Antibody variants against 5-carboxymethyl-2-hydroxymuconate Delta-isomerase

Target, whose residues carry no prefix: MPHFTIEYSANLDDKLDIAEVVELVRSTAIETGIFPVGGVRVRAIRCEHYAIADGRPGFAFMAMLLRLGEGRDLAARKRAGDHIFAQLSHYLDPLFGDEGFALSFDMVVNDNETSWKRNSIHDLLIAEARHG

Starting antibody Fv, with heavy (H:) and light (L:) chains each numbered sequentially: VH: QVQLVQSGSELKKPGASVRISCKASGYTFTDYLMNWVRQAPGQGLEWMGWIQTEAGELTYAQAFTGRFVFSLDTSVNTAYLQINSLEAGDTAVYYCARASDLSPASLGYWGQGTLVTVSS VL: QSALTQPPSASGSPGQSVTISCTGTSSEVRSRNFVSWYQQHPGSAPKLIIYEASKRPSGVPDRFSGSKSGNTASLTVSGLQAEDEADYYCSSLLKGARSVFGGGTKLTVL

The predicted pose of the binder on its target:
């Protein structure tokens, strides 16, 4: 179930490899141990049009949203969030230099009564590990 | 207080199977990976892999793909390690371990270990 | 499987300092802050003494300290005491939540 959505300003195209960021978030989410592996899905959305603070074109942003189901307490969510944000922030550290950059990460817990899922990935991963 | 309590020592012949249990208490079992670590007599620690305790997804270190099977019974907060087709080289202490509260990168809680002895 | 390299043994007299090295690849040591150190006495499970290369869990004496530089992490035990005689392991968390341990160092207090 954990869906990571990364929105980022287009002026980052020449400053980072977004595929590496997506992979970092995926692998870091697994490191937390709190999410079923087959549920982890990460995507990045390039924001072609954006405006930041006073409007100067040199400012950049990246905003990540995690949607997850109920059942995890606040302490568990904070431990996972702290780990993910620390790794992402460390990877992006060069961007916090002379040009302004804003990074944010938020979690939203979905209502299980209005959530529908059908996912065959969990069983495939279990079967492959046992046969492989 | 987090506890991992493992089943008792085992003496087996080559070709047999063994199943080691690791019963967890004092925390939400499904919120953490369960790791397994091997230590052969007089040898170092060797990470075997983990099981994701909510969905049962598995990762084995390369040396442990095949005869080693991780499983769960979440109704009793227990993880299992089964070793099939036992060989003399499987003689070791086997530990279950969970990440520390401080970092997912460190193993802060360990079972007491289960000695498996394989001899003809 | 990659292995972190530790000296097989180290020794010091009571009150002295000893440093144990742990050398790996950039992905094992340098690029991420995920080196941990464990102390193991004979017959006992390992005990976490250093995490994130340099931090101590509550209850670990401050005479245990950790650092890293380049591809080498170091554990320093100062003010050696008899109970410090044990095996010491470094570890790192790799991509995909895979762990690796060093070969271990037997610390003898003379």
């Amino acid at each position: 179930m954990p869906h990571f959505t990364i929105e980022y300003s287009a002026n980052l195209d020449d400053k980072l490899d977004i595929a590496e960021v997506v992979e970092l978030v995926r692998s870091t989410a697994i490191e937390t141990g709190i999410f079923p592996v087959g549920g982890v899905r990460v995507r990045a959305i390039r924001c072609e049009h954006y405006a930041i603070a006073d409007g100067r074109p040199g400012f950049a942003f990246m905003a990540m949203l995690l949607r997850l189901g109920e059942g995890r307490d606040l302490a568990a969510r904070k431990r996972a969030g702290d780990h993910i944000f620390a790794q992402l922030s460390h990877y992006l550290d060069p961007l916090f230099g002379d040009e302004g950059f804003a990074l944010s990460f938020d979690m939203v817990v979905n209502d299980n009564e209005t959530s529908w899922k059908r996912n065959s990935i969990h069983d495939l991963l279990i079967a492959e590990a046992r046969h492989g | 207080q987090v506890q991992l309590v493992q089943s008792g020592s085992e003496l087996k012949k080559p070709g047999a199977s063994v199943r080691i249990s690791c019963k967890a208490s004092g925390y939400t079992f499904t919120d953490y990976l369960m790791n397994w670590v091997r230590q052969a007599p007089g040898q170092g620690l060797e990470w075997m892999g983990w099981i994701q305790t909510e969905a049962g997804e598995l990762t084995y270190a390369q040396a442990f793909t095949g005869r080693f099977v991780f499983s769960l019974d979440t109704s009793v907060n227990t993880a299992y390690l089964q070793i099939n087709s036992l060989e003399a080289g499987d003689t070791a202490v086997y530990y279950c371990a969970r990440a520390s509260d401080l970092s997912p990168a460190s193993l802060g809680y360990w079972g007491q270990g289960t000695l498996v002895t394989v001899s003809s | 499987q990659s292995a972190l390299t530790q000296p097989p043994s180290a020794s010091g007299s009571p009150g002295q300092s000893v440093t144990i090295s742990c050398t790996g690849t950039s992905s094992e040591v340098r690029s991420r802050n995920f080196v941990s150190w464990y102390q193991q006495h004979p017959g006992s499970a390992p005990k976490l003494i250093i995490y994130e290369a340099s931090k101590r869990p509550s209850g670990v004496p401050d005479r245990f300290s950790g650092s890293k530089s380049g591809n080498t992490a170091s554990l320093t035990v100062s003010g050696l005491q008899a109970e410090d005689e044990a095996d010491y392991y470094c570890s790192s968390l790799l991509k995909g939540a895979r762990s690796v341990f060093g070969g271990g160092t037997k610390l003898t207090v003379l």

Every structure and every effect on binding described here is a computed prediction, not a measurement.

1. What happens with H:Y32H in CDR-H1 and H:L58P in CDR-H2? Prediction: the pair stabilizes the complex and becomes the running best. H:His32 keeps the tyrosine's hydrogen bond to target Arg79 but not its packing there. H:Pro58 lies against Ile126 and Ala129, where leucine met Ala129 and Arg130, and H:Ala55 leaves His122. Proline may help by stiffening the backbone, though neither swap can be credited alone.

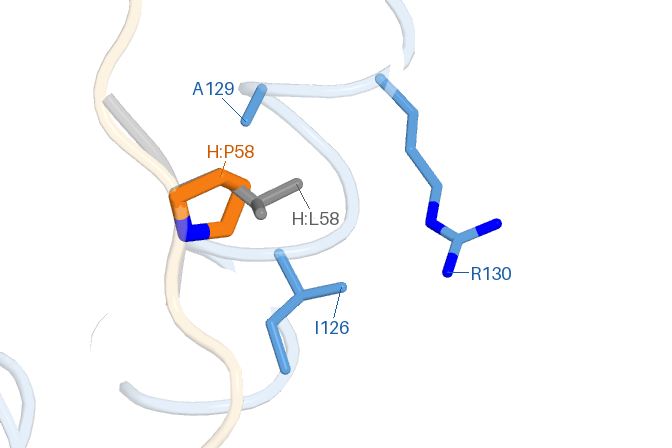
H:L58P beside target Ile126, Ala129 and Arg130, with the old side chain gray, the new one orange and target residues blue. Throughout, dashed lines are the polar contacts of just the one model drawn; the text follows the consensus of the predictions, so the two can differ.

2. How do H:D31G in CDR-H1 and L:R32N in CDR-L1 fare? Prediction: they score below the running best. Glycine removes the negative charge of H:Asp31 from beside the like-charged Asp73, but only grazes the target. L:Asn32 gives up the arginine's salt bridge to target Glu31. New hydrogen bonds, from L:Asn33 to His90 and from the L:Gly96 backbone to Ser27, apparently do not compensate.

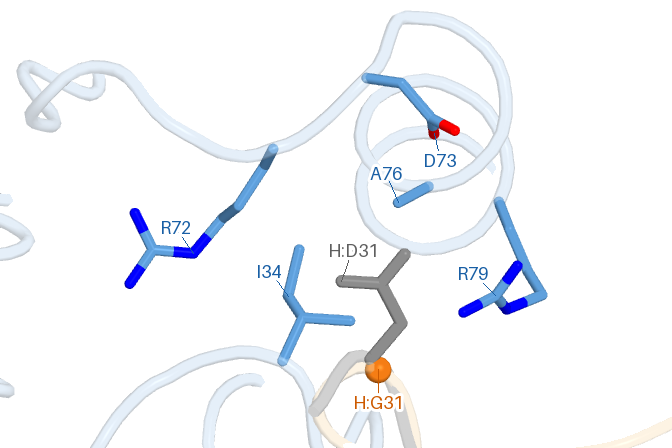
H:D31G with target Ile34, Arg72, Asp73, Ala76 and Arg79.

3. What about H:T30G in CDR-H1 with H:P58I in CDR-H2? Prediction: the calculation disfavors this variant. Threonine and glycine at H:30 both merely brush the target's Gly33 loop. H:Ile58 keeps Ala129 but loses Ile126, while the L:Gly96 backbone gains a hydrogen bond to Ser27. Both swaps allow more backbone freedom, which may cost more than these modest contact changes suggest.

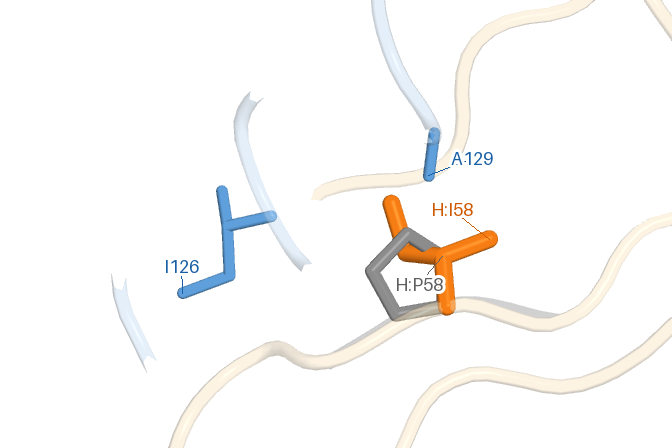
H:P58I with target Ile126 and Ala129.

4. What follows from H:E54N in CDR-H2 and L:L94S in CDR-L3? Prediction: the complex is strongly destabilized. H:Asn54 still rests on Pro36, but a shorter, neutral amide cannot reproduce the glutamate's salt bridge to Arg72. L:Ser94 loses the leucine's faint touch on Glu31, and L:Ala97 also comes off that residue. The missing salt bridge is the likeliest cause, although it is not tested separately.

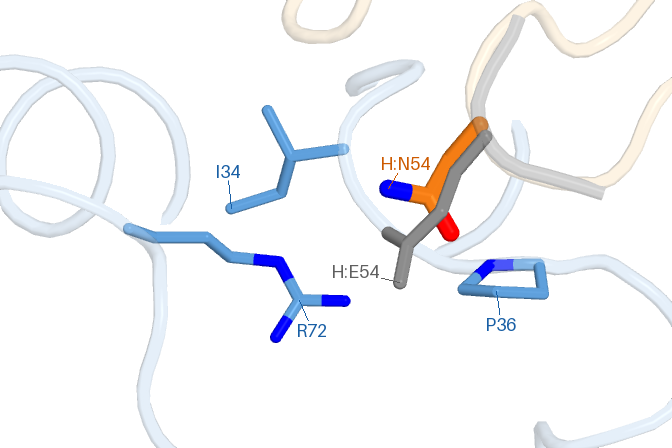
H:E54N with target Ile34, Pro36 and Arg72.

5. How does CDR-H2 respond to H:G56S and H:P58N? Prediction: the variant scores below the running best. H:Ser56 skims Ile126 just as glycine does. Polar H:Asn58 hardly reaches Ala129, replacing a ring that sits against both Ile126 and Ala129, and new packing of L:Phe34 on Glu31 does not offset the change. This nonpolar patch plausibly suits proline better than an amide.

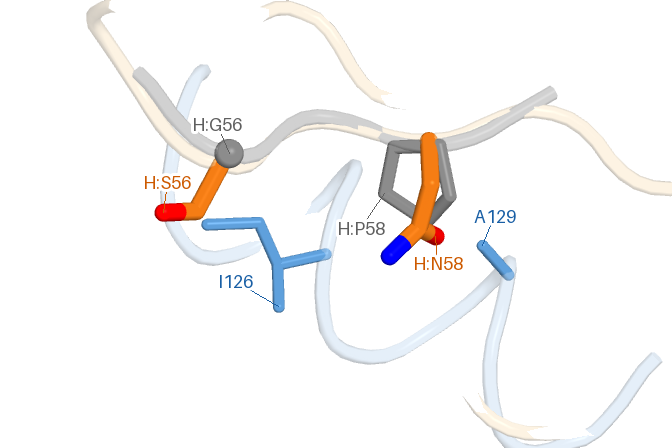
H:P58N and H:G56S with target Ile126 and Ala129.

6. What is the effect of H:A55Q in CDR-H2 with L:A97P in CDR-L3? Prediction: the variant is about level with the running best, which stays. H:Gln55 leans on Pro36 as alanine does. L:Pro97 keeps Ile30 and trades Glu31 for Ser27. Elsewhere, H:His32, H:Leu33 and H:Pro104 gain packing, while H:Trp50 and H:Pro58 lose some. The gains and losses seem to cancel.

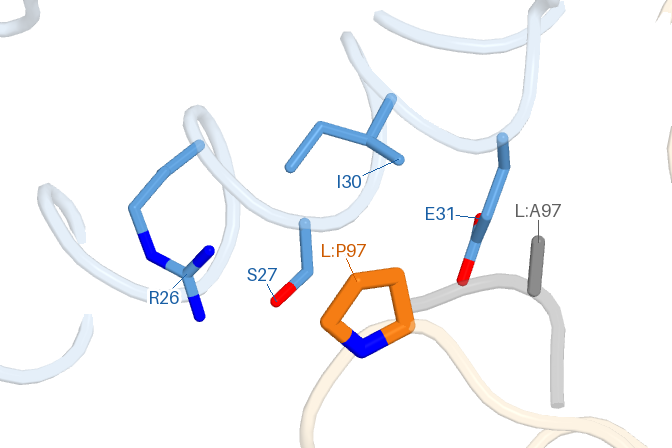
L:A97P with target Arg26, Ser27, Ile30 and Glu31.

7. Where do H:P104V in CDR-H3 and L:S31N in CDR-L1 leave the design? Prediction: the calculation shows no real preference, so neither is kept. Valine, compact and nonpolar like proline, lies against the same helical His83. L:Asn31 is as marginal at His90 as serine, and H:Asp31 picks up Ala76. Similar chemistry gives similar contacts.

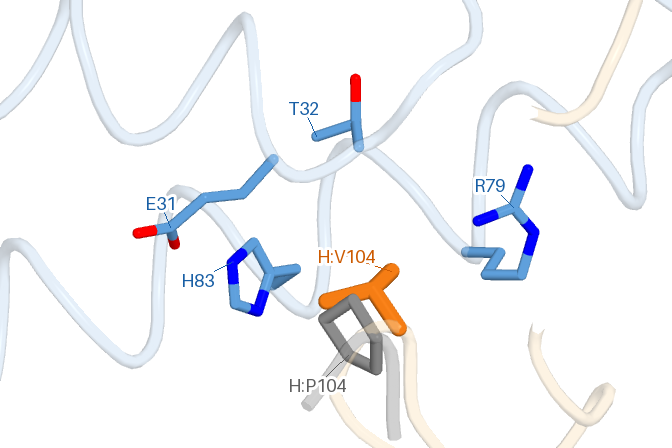
H:P104V with target Glu31, Thr32, Arg79 and His83.

8. What comes of H:D31F and H:L33Q, both in CDR-H1? Prediction: they score far below the running best. H:Phe31 removes the like-charge pairing with Asp73 and spreads over Gly71, Arg72, Asp73 and Ala76. H:Gln33 stays on Gly33, while H:Trp50 loses Val37. Added contact is evidently not enough: an aromatic ring may suit that charged loop poorly, or the amide may be unwelcome where leucine fits.

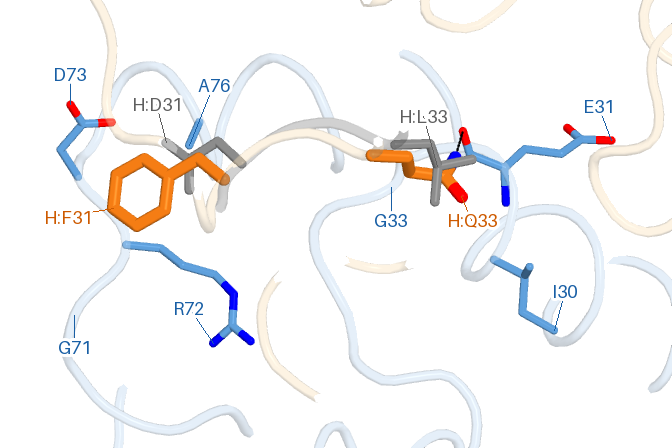
H:D31F and H:L33Q with target Ile30, Glu31, Gly33, Gly71, Arg72, Asp73 and Ala76.

9. How does H:L33F in CDR-H1 combine with L:L93I in CDR-L3? Prediction: the pair is heavily disfavored. In the running best, H:Leu33 meets Gly33 and L:Leu93 meets Glu31, but the variant has no reliable binding arrangement from which to read new contacts. Phenylalanine could crowd the target backbone, or isoleucine, which branches close to its own backbone, could distort CDR-L3.

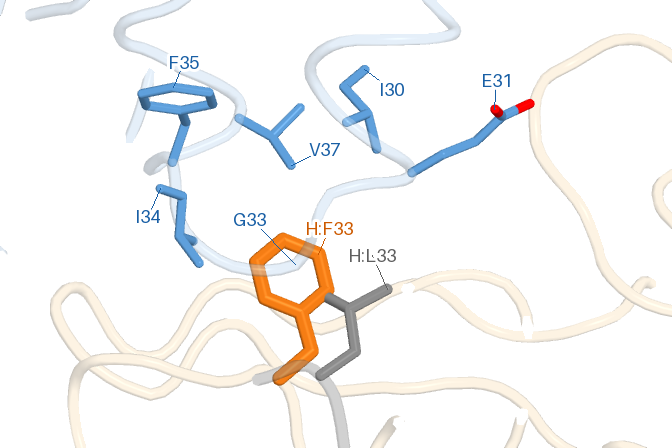
H:L33F with target Ile30, Glu31, Gly33, Ile34, Phe35 and Val37.

10. What do H:G56K in CDR-H2 and L:L93V in CDR-L3 bring? Prediction: they destabilize the complex. H:Lys56 only grazes Ile126, like glycine, and L:Val93 keeps the leucine's contact with Glu31. Nearby packing shifts, with H:Trp50 gaining Glu31 and losing Val37, but the contacts do not clearly explain the decline. Losing a loop glycine or introducing early branching at L:93 might strain the antibody itself.

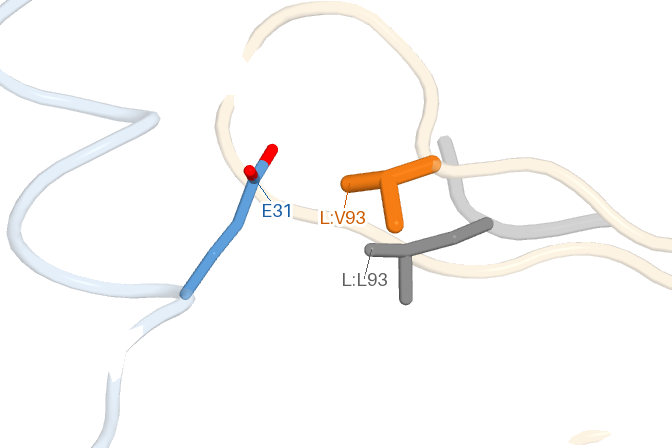
L:L93V with target Glu31.

11. What happens when CDR-H2 takes H:Q52F and H:P58L? Prediction: the variant falls far below the running best. H:Gln52 hydrogen-bonds to the Gly33 backbone and lies along Phe35, Pro36 and Val37. Phenylalanine covers Gly33 through Pro36 but cannot make that bond, and both H:Glu54 and H:Ala55 lose Pro36, suggesting that the ring displaces them. Restoring H:Leu58 keeps Ala129 without Ile126 and may add to the cost.

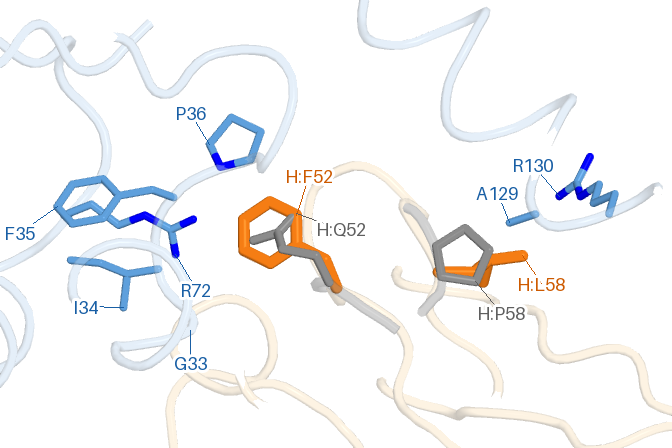
H:Q52F and H:P58L with target Gly33, Ile34, Phe35, Pro36, Arg72, Ala129 and Arg130.

12. How do H:P104E in CDR-H3 and L:L93I in CDR-L3 perform? Prediction: they greatly destabilize the complex. No trustworthy placement remains in which to follow the former contacts of H:Pro104 with His83 and L:Leu93 with Glu31. A glutamate here might be repelled by target Glu31. However, L:L93I also appears in variant 9, with the same result, so it could be responsible for both.

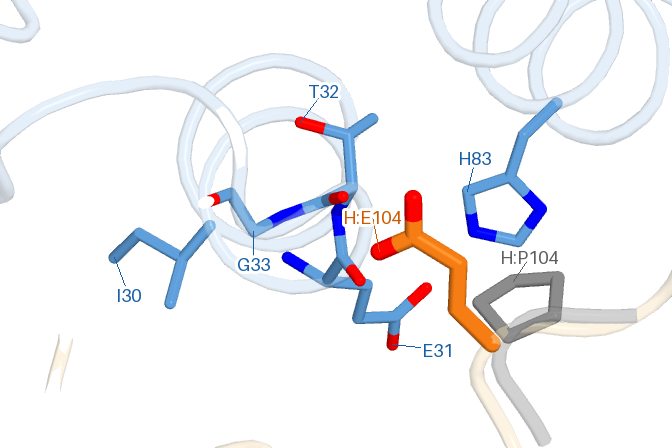
H:P104E, laid onto the earlier design's pose, with target Ile30, Glu31, Thr32, Gly33 and His83.

13. What about H:Q52I in CDR-H2 alongside L:K95R in CDR-L3? Prediction: the calculation strongly disfavors them, and the antibody finds no dependable position on the target. Arginine preserves the charge of L:Lys95, which lies against Glu23 and Ser27. Isoleucine, by contrast, lacks the amide that links H:Gln52 to the Gly33 backbone, making it the more probable cause.

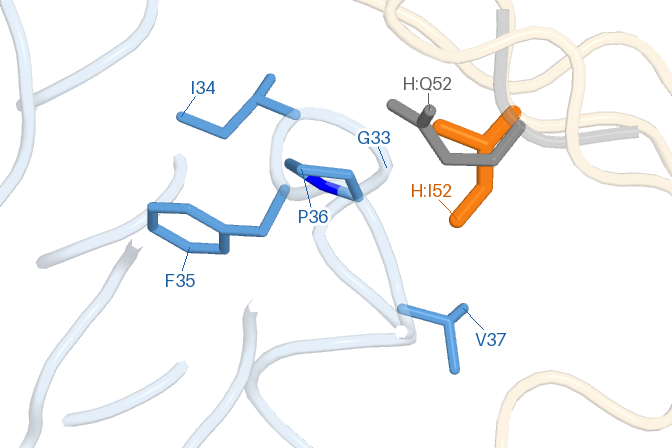
H:Q52I with target Gly33, Ile34, Phe35, Pro36 and Val37.

14. What results from H:P104F in CDR-H3 and L:R32Q in CDR-L1? Prediction: the variant roughly ties with the running best and is not adopted. H:Phe104 extends beyond His83 to Thr32, Arg79 and Ala80, but H:His32 loses its hydrogen bond to Arg79 and L:Phe34 leaves His83. L:Gln32 drops the salt bridge to Glu31, and L:Arg30 forms one instead. That handover may explain why losing L:Arg32 is tolerated here, unlike in variant 2.

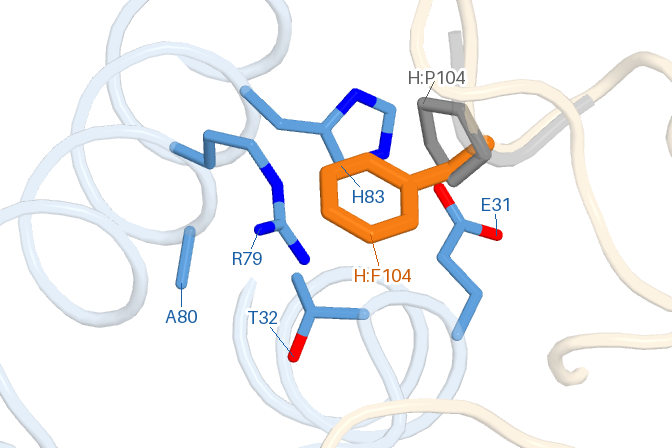
H:P104F with target Glu31, Thr32, Arg79, Ala80 and His83.

15. How does CDR-L3 respond to L:L93P and L:L94A? Prediction: this variant scores above the running best and replaces it. L:Pro93 only brushes Glu31 and Gln87, whereas leucine presses on Glu31, and L:Ala94 remains peripheral. The gains lie elsewhere: H:Asp31 forms a salt bridge with Arg72, the H:Thr30 backbone hydrogen-bonds to Arg72, and H:Leu33 reaches Glu31. H:Trp50, H:Glu57 and H:Pro58 lose Val37, Pro36 and Ile126, respectively. A slimmer, stiffer loop may let the whole antibody settle differently.

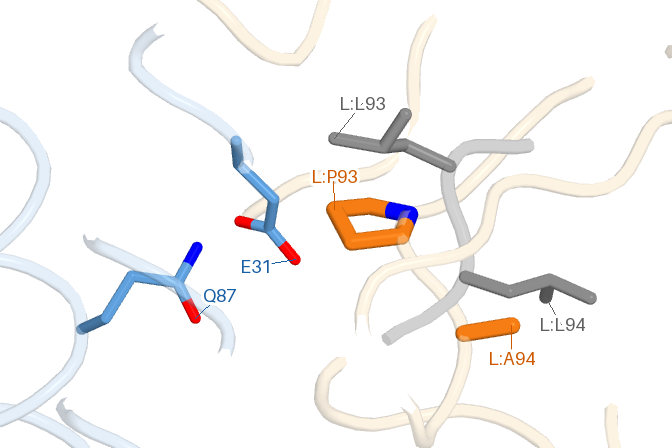
L:L93P and L:L94A with target Glu31 and Gln87.

16. What changes with H:A55K in CDR-H2 and H:A105S in CDR-H3? Prediction: the complex is about as stable as with the running best, which is retained. H:Lys55 keeps Pro36 and adds His122, and H:Glu57 regains Pro36. H:Ser105 skims Glu31 and Gln87 as well as the His83 that alanine grazes. Neither swap makes a new salt bridge or hydrogen bond, and the extra touches appear to matter little.

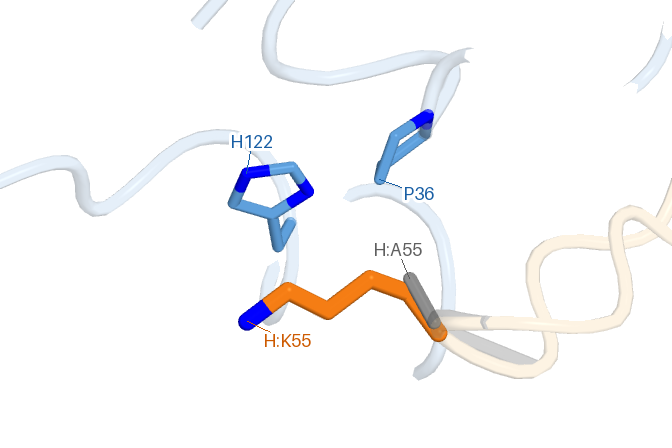
H:A55K with target Pro36 and His122.

17. What is the effect of H:Q52S in CDR-H2 with L:R30Y in CDR-L1? Prediction: the pair is sharply disfavored, and the modelled complex becomes unreliable. Serine is probably too short to replace H:Gln52 along Phe35 to Val37 or to reach the Gly33 backbone. Uncharged tyrosine cannot make the salt bridge to Glu31 formed by L:Arg30, which also contacts Leu24 and hydrogen-bonds to Gln87. Either loss could be decisive.

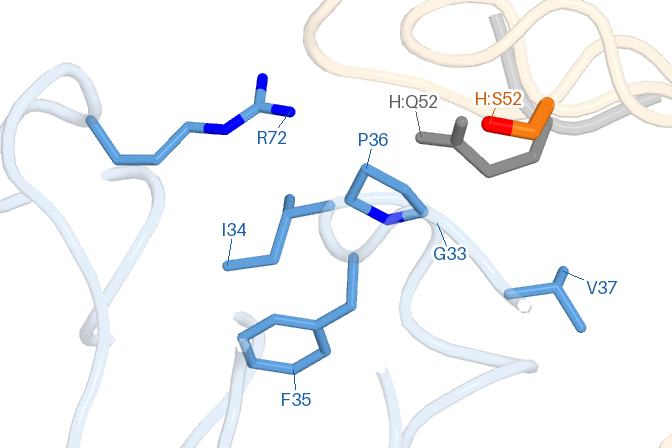
H:Q52S, laid onto the earlier design's pose, with target Gly33, Ile34, Phe35, Pro36, Val37 and Arg72.

The best design overall is variant 15, carrying H:Y32H, H:L58P, L:L93P and L:L94A. It scores far above the starting antibody, and its interface is predicted with confidence.

Final sequence: VH: QVQLVQSGSELKKPGASVRISCKASGYTFTDHLMNWVRQAPGQGLEWMGWIQTEAGEPTYAQAFTGRFVFSLDTSVNTAYLQINSLEAGDTAVYYCARASDLSPASLGYWGQGTLVTVSS VL: QSALTQPPSASGSPGQSVTISCTGTSSEVRSRNFVSWYQQHPGSAPKLIIYEASKRPSGVPDRFSGSKSGNTASLTVSGLQAEDEADYYCSSPAKGARSVFGGGTKLTVL

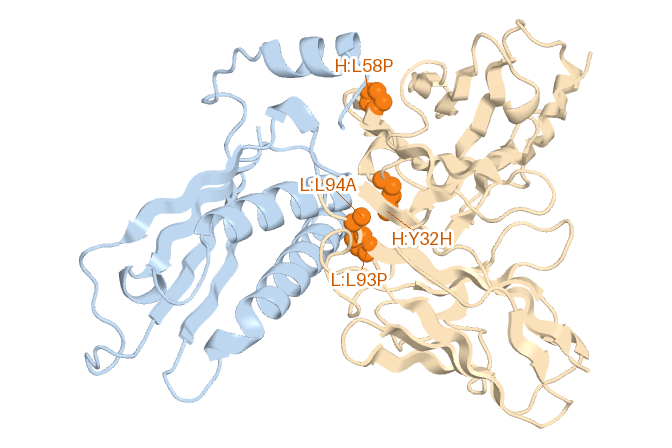
The whole final complex, with the target pale blue, the antibody pale orange and side chains that differ from the start as orange spheres.

What does this target want from a binder? The predictions favor a close fit along target Ile30 to Gly38, with complementary charges on either side. Because the swaps come in pairs, each positional preference is an inference. At the center, the calculation favors glutamine at H:52, long enough to lie along the loop and able to hydrogen-bond to the Gly33 backbone, with leucine at H:33. H:Trp50 on Ile30 and Glu31, and H:Glu57 bonded to His122 and the Val37 and Gly38 backbone, also carry the modelled interface but are never varied.

Around that center, the predictions favor acidic H:Glu54 and H:Asp31 facing Arg72, and a CDR-L1 arginine, L:Arg30 in the final design, facing Glu31. H:His32 supplies a hydrogen bond to Arg79, and L:Ser31 and L:Asn33 do the same for His90. Proline is favored at H:58 beside Ala129, as is proline followed by alanine at L:93 and L:94. H:104 accepts nonpolar side chains of different sizes against His83, and H:55 tolerates longer polar ones.

The calculation disfavors variants that replace H:Gln52, H:Leu33, H:Asp31 or H:Gly56, neutralize H:Glu54, put isoleucine or valine at L:93, or leave target Glu31 without an arginine partner. Extra contact alone brings no dependable predicted gain, particularly when it costs a hydrogen bond.